# Mutating a nanobody against a Blautia Tad2 family protein

The target was a Thoeris anti-defense Tad2 family protein from unclassified Blautia.

Target sequence, possibly one domain of the protein: MNIYNAVKQALQEKKVMYRREVAELLGCNIAVVIKPTNSYGCCVIETVRRMEGKWVVEKAGTLWNPTADDLQAEDWTSLE

Starting nanobody, numbered sequentially along the chain: QVKLEESGGGLVQAGGSLRLSCAASERISNLFGMAWFRQAPGAEREFVAVISWEVGNTYYADSVKGRFTISRDNAKVTVYLQMNNLKREDTAVYFCAVLVGYRGFRRAENYDYWGQGTQVTVSS

Backbone model:
């Protein structure tokens, strides 16, 4: 889905979103996710690691600076 | 300034093998992956293979899958491309590239640093 629909769905369902192409290269045990929010002046980016069947924040969230590629991407996905 | 130096290109008969290397001149912050692209005369630069730097996951273009293997040596900041069963269609200049930050890996425009290229020529 495009970024507009990914943000809309993530906000409605209280989920995070990620780039499929990035996830393909990271593999199944690490993910880089975007938390859509109006707090902090921008969205938040986090690194999460799978531990004992659960996603655990590995790196505290920081401010997300999208690239032009991120804004035009069609591979945005909501996390389960 | 980060510089990438490719080596290992050359002339080889169809069915033969070559191994390419690409070394970065220094450590690179936020290095997500290193990749190989290639460009035949009159064509656009096309994706060949990528390896994620920390995790070591790999992806290949369909045209090279099963014949080429990408690998890396993290300590040397070096990526390799083992090319087996080479075909005439593999003739191109091969470029090493570095992907900084979490971006899509298939588009050449997303890569931050590029080598000058090494020629691979496959004769029949």

All structures and binding outcomes here were computed, and none was measured in an experiment.

## 1. Gly104Arg

Gly104, in the nanobody's CDR3, only brushed the target's Arg19, Glu21, Val22 and Asp69. Variant Gly104Arg behaved in the prediction as a compromised binder and was dropped.

The arginine lay against target Glu21 and formed a salt bridge with Asp69, but it also brought positive charge near Arg19. Nanobody Asn110 lost its hydrogen bond to Asp69. Repulsion and crowding probably outweighed the new ion pair.

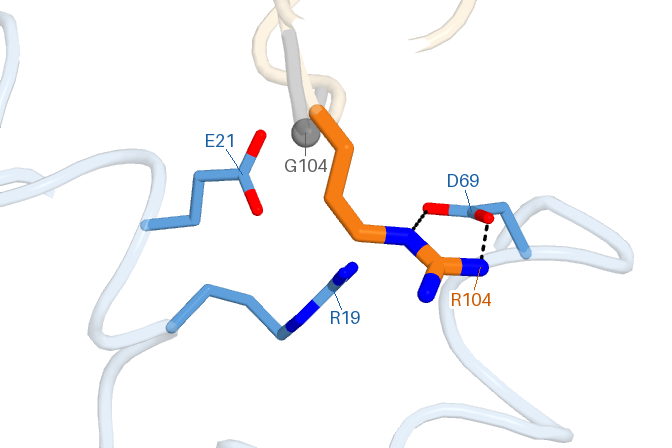
Gly104Arg beside target Arg19, Glu21 and Asp69, with the old residue in gray, the new one in orange and target residues in blue. Each close-up shows one of several predicted models, with close polar atoms joined by dashes; the text goes by what most predictions agree on, which may be fewer bonds.

## 2. Phe32Trp

Phe32, in CDR1, rested on a hydrophobic patch formed by the target's Val22, Leu25 and Leu26. Predicted binding under Phe32Trp was preserved, and the parent kept its phenylalanine.

Tryptophan covered the same residues. The patch apparently accepted either aromatic side chain, but the larger ring found no additional partner.

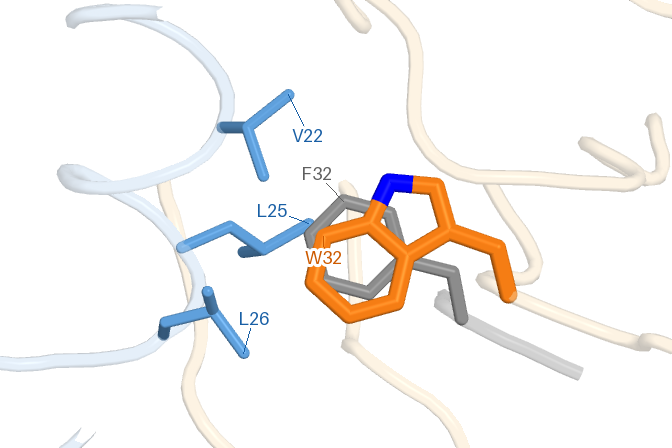
Phe32Trp with target Val22, Leu25 and Leu26.

## 3. Phe105Ile

Phe105, in CDR3, lay against target Glu21 and Leu25, and its backbone hydrogen-bonded to Glu21. Versus the parent, the Phe105Ile variant was predicted to be the weaker binder and was set aside.

The variant could not be placed reliably on the target, so its contacts offered no explanation. Isoleucine is hydrophobic but branches close to the backbone, and it may have been a poor substitute for a flat ring.

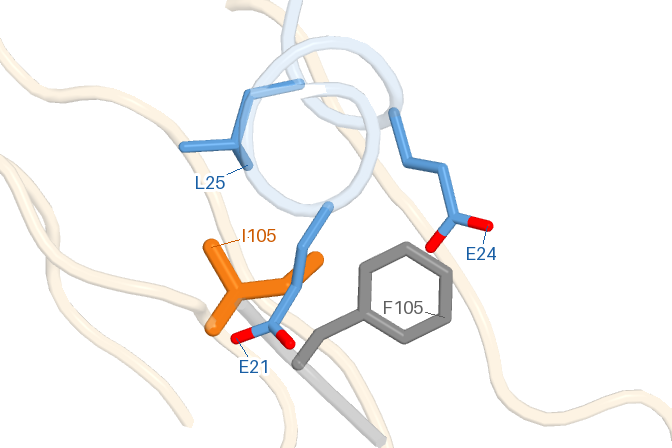
Phe105Ile with target Glu21, Glu24 and Leu25.

## 4. Val55Pro

Val55, in CDR2, made only glancing contact with target Leu26. With Val55Pro, computed binding held steady, and valine stayed.

Proline settled against target Leu26 and Ile30. The loop seemed to tolerate its rigid ring, although this added nonpolar contact was evidently too little to matter.

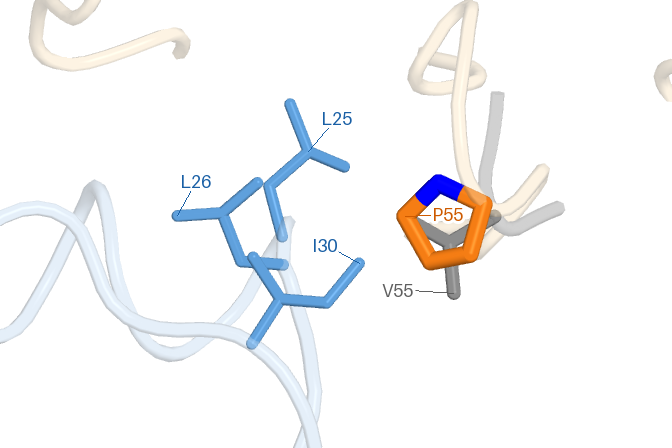
Val55Pro with target Leu25, Leu26 and Ile30.

## 5. Phe105His

This mutation replaced Phe105, with its contacts to target Glu21 and Leu25, by a smaller, polar ring. The Phe105His form was predicted to grip the target about as tightly as the parent and was not adopted.

Histidine kept those contacts, including the backbone hydrogen bond, and added a hydrogen bond to target Glu24. Nanobody Asn57 moved against Leu25 but lost its bond to the Leu26 backbone. Taken with the isoleucine result, this suggested that a flat ring mattered more here than hydrophobicity alone.

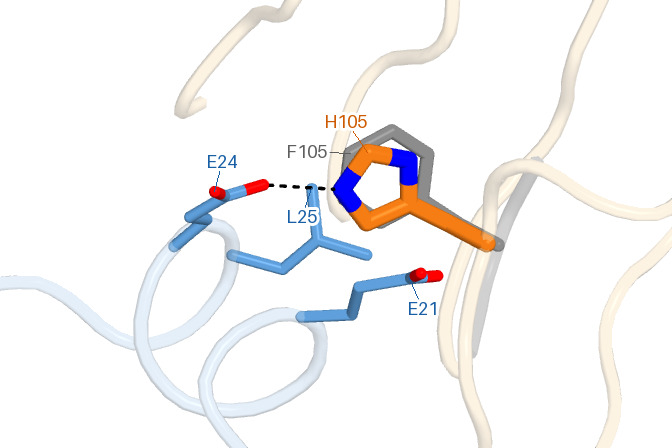
Phe105His with target Glu21, Glu24 and Leu25.

## 6. Arg103His

Arg103, in CDR3, grazed target Val22 and Thr67 without forming a salt bridge. Variant Arg103His behaved as an improved binder in the model and became the parent.

Histidine sat against target Thr67 and hydrogen-bonded to Asp70. A compact ring probably fitted this spot better than a long, flexible side chain. The gain came even though nanobody Ser52 lost its hydrogen bond to the target's Leu25 backbone.

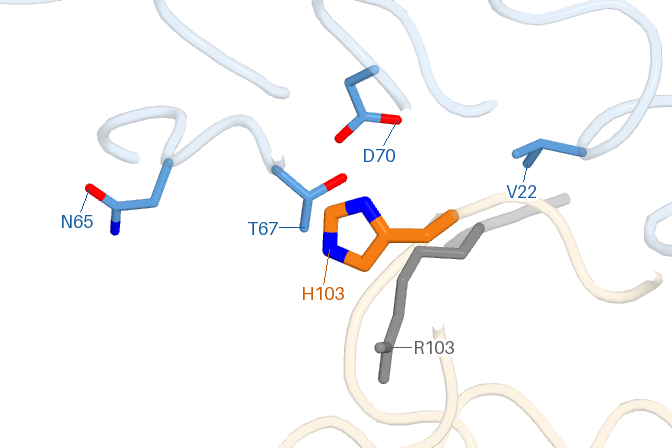
Arg103His with target Val22, Asn65, Thr67 and Asp70.

## 7. Arg106Asn

Arg106, in CDR3, formed salt bridges with target Glu21 and Glu24. It also leaned on Glu21 and hydrogen-bonded to it through the backbone. Modelled binding under Arg106Asn was impaired, so arginine was retained.

Asparagine kept the backbone bond and the close contact with Glu21, but a short, neutral side chain could not form the salt bridges. Their loss was the likely cost, and the return of the bond from nanobody Ser52 to the Leu25 backbone did not make up for it.

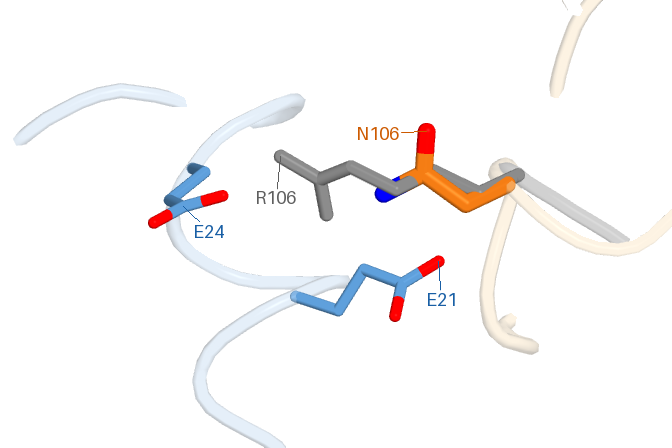
Arg106Asn with target Glu21 and Glu24.

## 8. Asn57His

Asn57, in CDR2, had hydrogen-bonded to the backbone of target Leu25 and Leu26 in the starting design. Versus the parent, the Asn57His variant was predicted to be the stronger binder. It was carried forward along with His103.

Histidine gave up those hydrogen bonds and instead lay against target Leu25 and Gly27, where a helix gives way to a loop. Nanobody Ser52 regained its bond to the Leu25 backbone, and Val55 closed onto Leu26. The ring may have seated CDR2 more snugly as a whole.

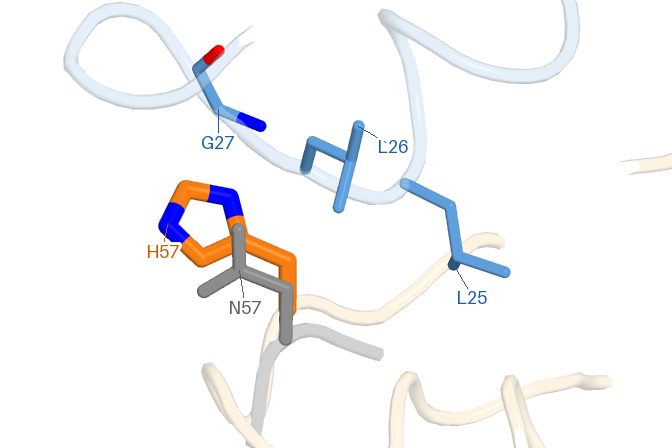
Asn57His with target Leu25, Leu26 and Gly27.

## 9. Asn30Gly

Nanobody Asn30, in CDR1, had no lasting contact with the target. With Asn30Gly, predicted binding was essentially unchanged, and the parent stayed as it was.

Glycine made no stable contact either. The side chain probably contributed little to the interface, and any added loop flexibility had no evident effect.

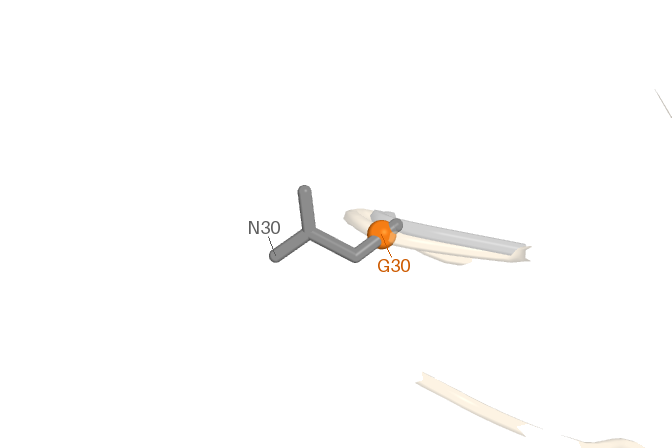
Asn30Gly, with no target residue near enough to be drawn.

## 10. Arg107Tyr

Arg107, in CDR3, lay against target Asp69 and formed a salt bridge with it. The Arg107Tyr form was expected to grip the target less tightly and was discarded.

Tyrosine still touched Asp69, but the ion pair was gone. As at position 106, contact with an acidic residue seemed to be no substitute for a complementary charge.

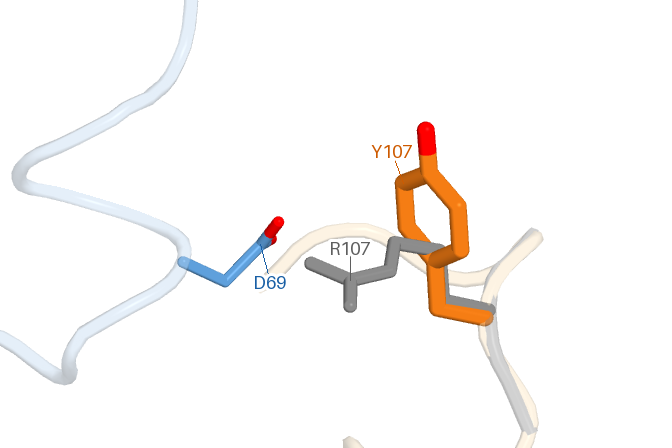
Arg107Tyr with target Asp69.

## 11. His103Asn

The parent's His103 rested on target Thr67 and hydrogen-bonded to Asp70. Variant His103Asn behaved as a severely compromised binder in the prediction, and histidine was kept.

Asparagine only skimmed target Arg19, Val22, Thr67, Asp69 and Asp70. Although it can donate hydrogen bonds, it apparently lacked the reach and ring surface to engage Asp70 and Thr67. Histidine's advantage over arginine was therefore unlikely to come simply from being smaller.

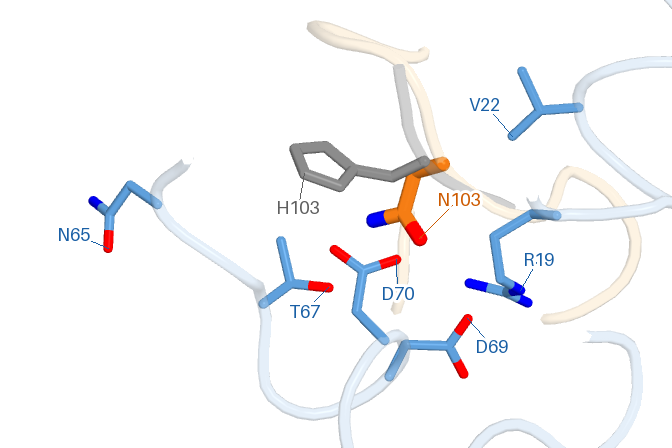
His103Asn with target Arg19, Val22, Asn65, Thr67, Asp69 and Asp70.

## 12. Gly104Ala

This mutation added a methyl group to Gly104, which sat loosely among target Arg19, Glu21, Val22 and Asp69. Computed binding under Gly104Ala was preserved, and glycine remained in the parent.

Alanine touched target Glu21, and neighboring Phe105 gained contact with Glu24. There seemed to be room for a methyl group, though filling it brought no clear benefit.

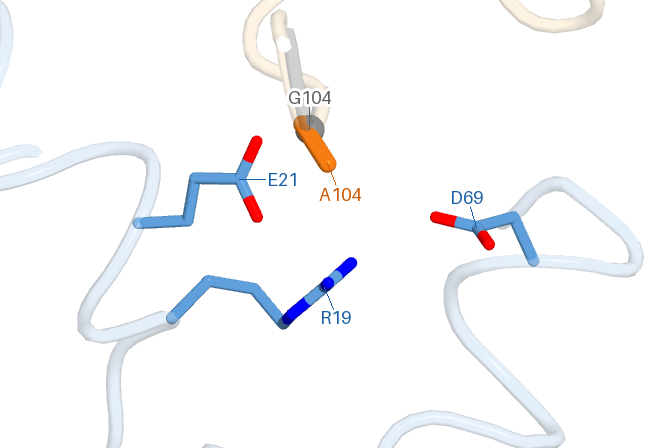
Gly104Ala with target Arg19, Glu21 and Asp69.

## 13. Gly104Ser

Serine next placed a hydroxyl at Gly104, which had only light contact with target Glu21 and its surroundings. Versus the parent, the Gly104Ser variant was modelled as the weaker binder and was not kept.

Serine pressed against Glu21 and hydrogen-bonded to it, while the backbones of nanobody Phe105 and Arg106 both lost their bonds to that residue. The hydroxyl probably competed for the glutamate, so the new hydrogen bond came at the expense of those anchoring the loop.

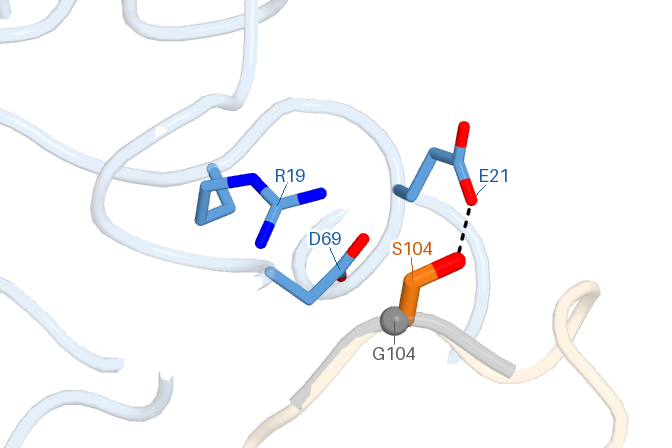
Gly104Ser with target Arg19, Glu21 and Asp69.

## 14. Val55Tyr

In the current parent, Val55 of CDR2 rested against target Leu26. With Val55Tyr, predicted binding improved, and the mutation joined His57 and His103 in a new parent.

Tyrosine spanned target Leu26 and Ile30 and hydrogen-bonded to Glu58. Nanobody His57 gained a bond to the Leu26 backbone and Phe105 gained contact with Glu24, although nanobody Glu54 now sat near the like charge of target Glu58. Proline had also reached Ile30 without benefit in an earlier parent, so the larger ring and its hydroxyl were the likelier sources of the gain.

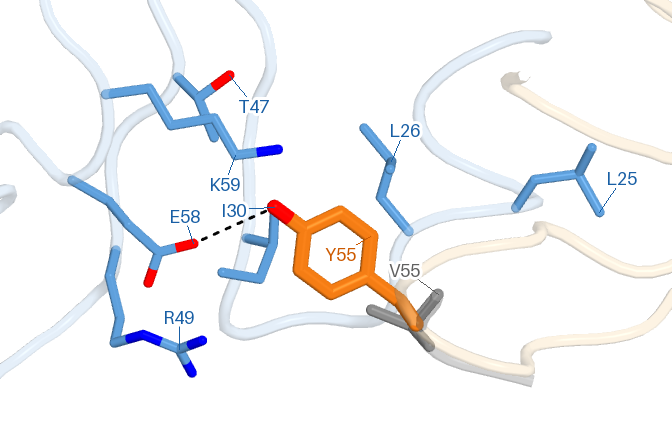
Val55Tyr with target Leu25, Leu26, Ile30, Thr47, Arg49, Glu58 and Lys59.

## 15. His57Ala

His57 now covered target Leu25, Leu26 and Gly27 and hydrogen-bonded to the Leu26 backbone. The His57Ala form was predicted to grip the target far less tightly, so histidine stayed.

Alanine still touched the leucines but lost Gly27 and the hydrogen bond. Nanobody Phe32 lost contact with Leu25, Ser52 lost its bond to that residue's backbone, and Tyr55 shifted from Leu26 to target Thr47. New contacts from nanobody Tyr59 to Glu24 and Leu25 did not compensate. The histidine ring appeared to hold its neighbors in place as well as making contacts of its own.

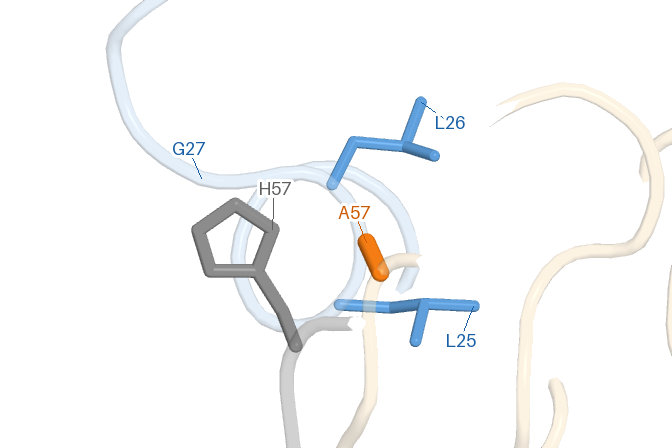
His57Ala with target Leu25, Leu26 and Gly27.

## 16. Gly104Phe

This mutation put a bulky ring at Gly104, which still only brushed target Arg19, Glu21, Val22 and Asp69. Variant Gly104Phe behaved as a badly compromised binder in the model and was dropped.

Phenylalanine lay against Glu21, but nanobody Tyr102 lost contact with Val22, and Phe105 lost both its close contact and its backbone bond with Glu21. The ring probably pushed CDR3 out of position. Every residue larger than alanine tried here had disrupted a neighbor's hydrogen bond.

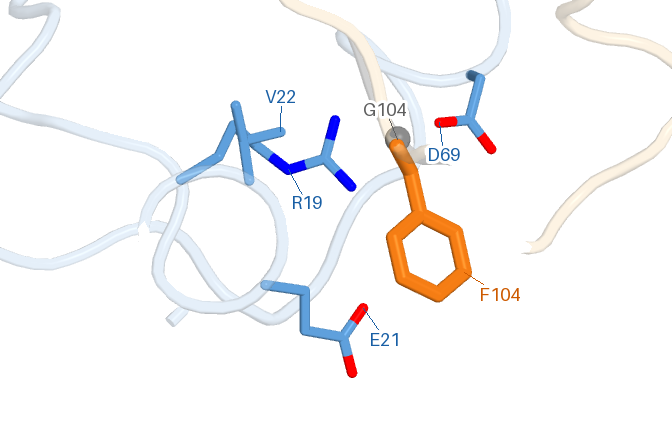
Gly104Phe with target Arg19, Glu21, Val22 and Asp69.

## 17. Tyr59His

Nanobody Tyr59, in CDR2, lay at the fringe of target Glu24 and Leu25 in this parent. Predicted binding under Tyr59His was preserved, and tyrosine was left in place.

Histidine was just as loosely associated with those residues. Neither ring seemed to contribute much from this peripheral position.

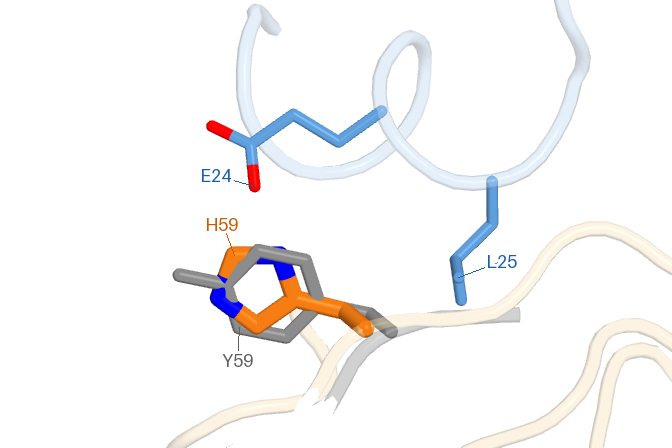
Tyr59His with target Glu24 and Leu25.

## 18. Thr58Met

Nanobody Thr58, in CDR2, had only faint contact with target Leu25. Versus the parent, the Thr58Met variant was predicted to be about as good a binder and was not carried forward.

Methionine engaged Leu25 no more closely. Its extra length and hydrophobicity presumably went unused.

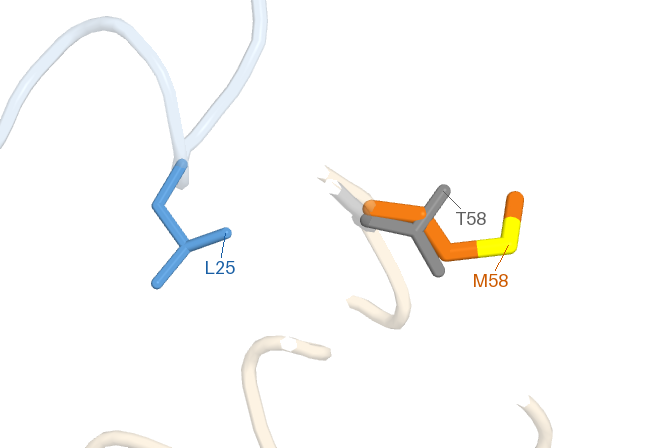
Thr58Met with target Leu25.

## The final design

The best design overall was Val55Tyr/Asn57His/Arg103His. It was predicted to bind far better than the starting nanobody, with a confidently modelled interface.

Final sequence: QVKLEESGGGLVQAGGSLRLSCAASERISNLFGMAWFRQAPGAEREFVAVISWEYGHTYYADSVKGRFTISRDNAKVTVYLQMNNLKREDTAVYFCAVLVGYHGFRRAENYDYWGQGTQVTVSS

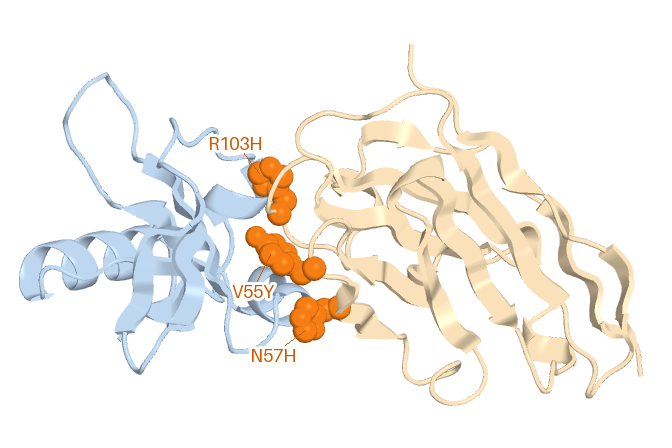
The final complex, with the target in pale blue, the nanobody in pale orange and side chains that differ from the start as orange spheres.

## What the predictions favored for this target

The predictions favored a binder that covered the target's hydrophobic Val22, Leu25 and Leu26 and met the nearby acidic residues with complementary groups. Nanobody Phe32, Val50, Ser52, Tyr102 and Phe105 lined the hydrophobic patch. Position 32 accepted phenylalanine or tryptophan, and position 105 preferred a flat ring, phenylalanine or histidine, to isoleucine.

The predicted gains came from rings that combined close contact with a hydrogen bond in the final complex. Nanobody Tyr55 covered target Leu26 and Ile30 and bonded to Glu58. His57 covered Leu25 through Gly27 and bonded to the Leu26 backbone. His103 lay on Thr67 and bonded to Asp70.

Positive charge was favored at nanobody position 106, facing target Glu21 and Glu24, and at 107, facing Asp69 alongside Asn110. Nanobody Glu54 paired with target Lys59 but also lay near Glu58, and its net value went untested. Nanobody positions 30, 58 and 59 were indifferent to the substitutions tried.

The predictions argued against removing the charge at 106 or 107, shrinking the histidines at 57 or 103, and placing anything larger than alanine at 104. That position was best left as glycine or alanine, which kept the CDR3 backbone bonded to target Glu21.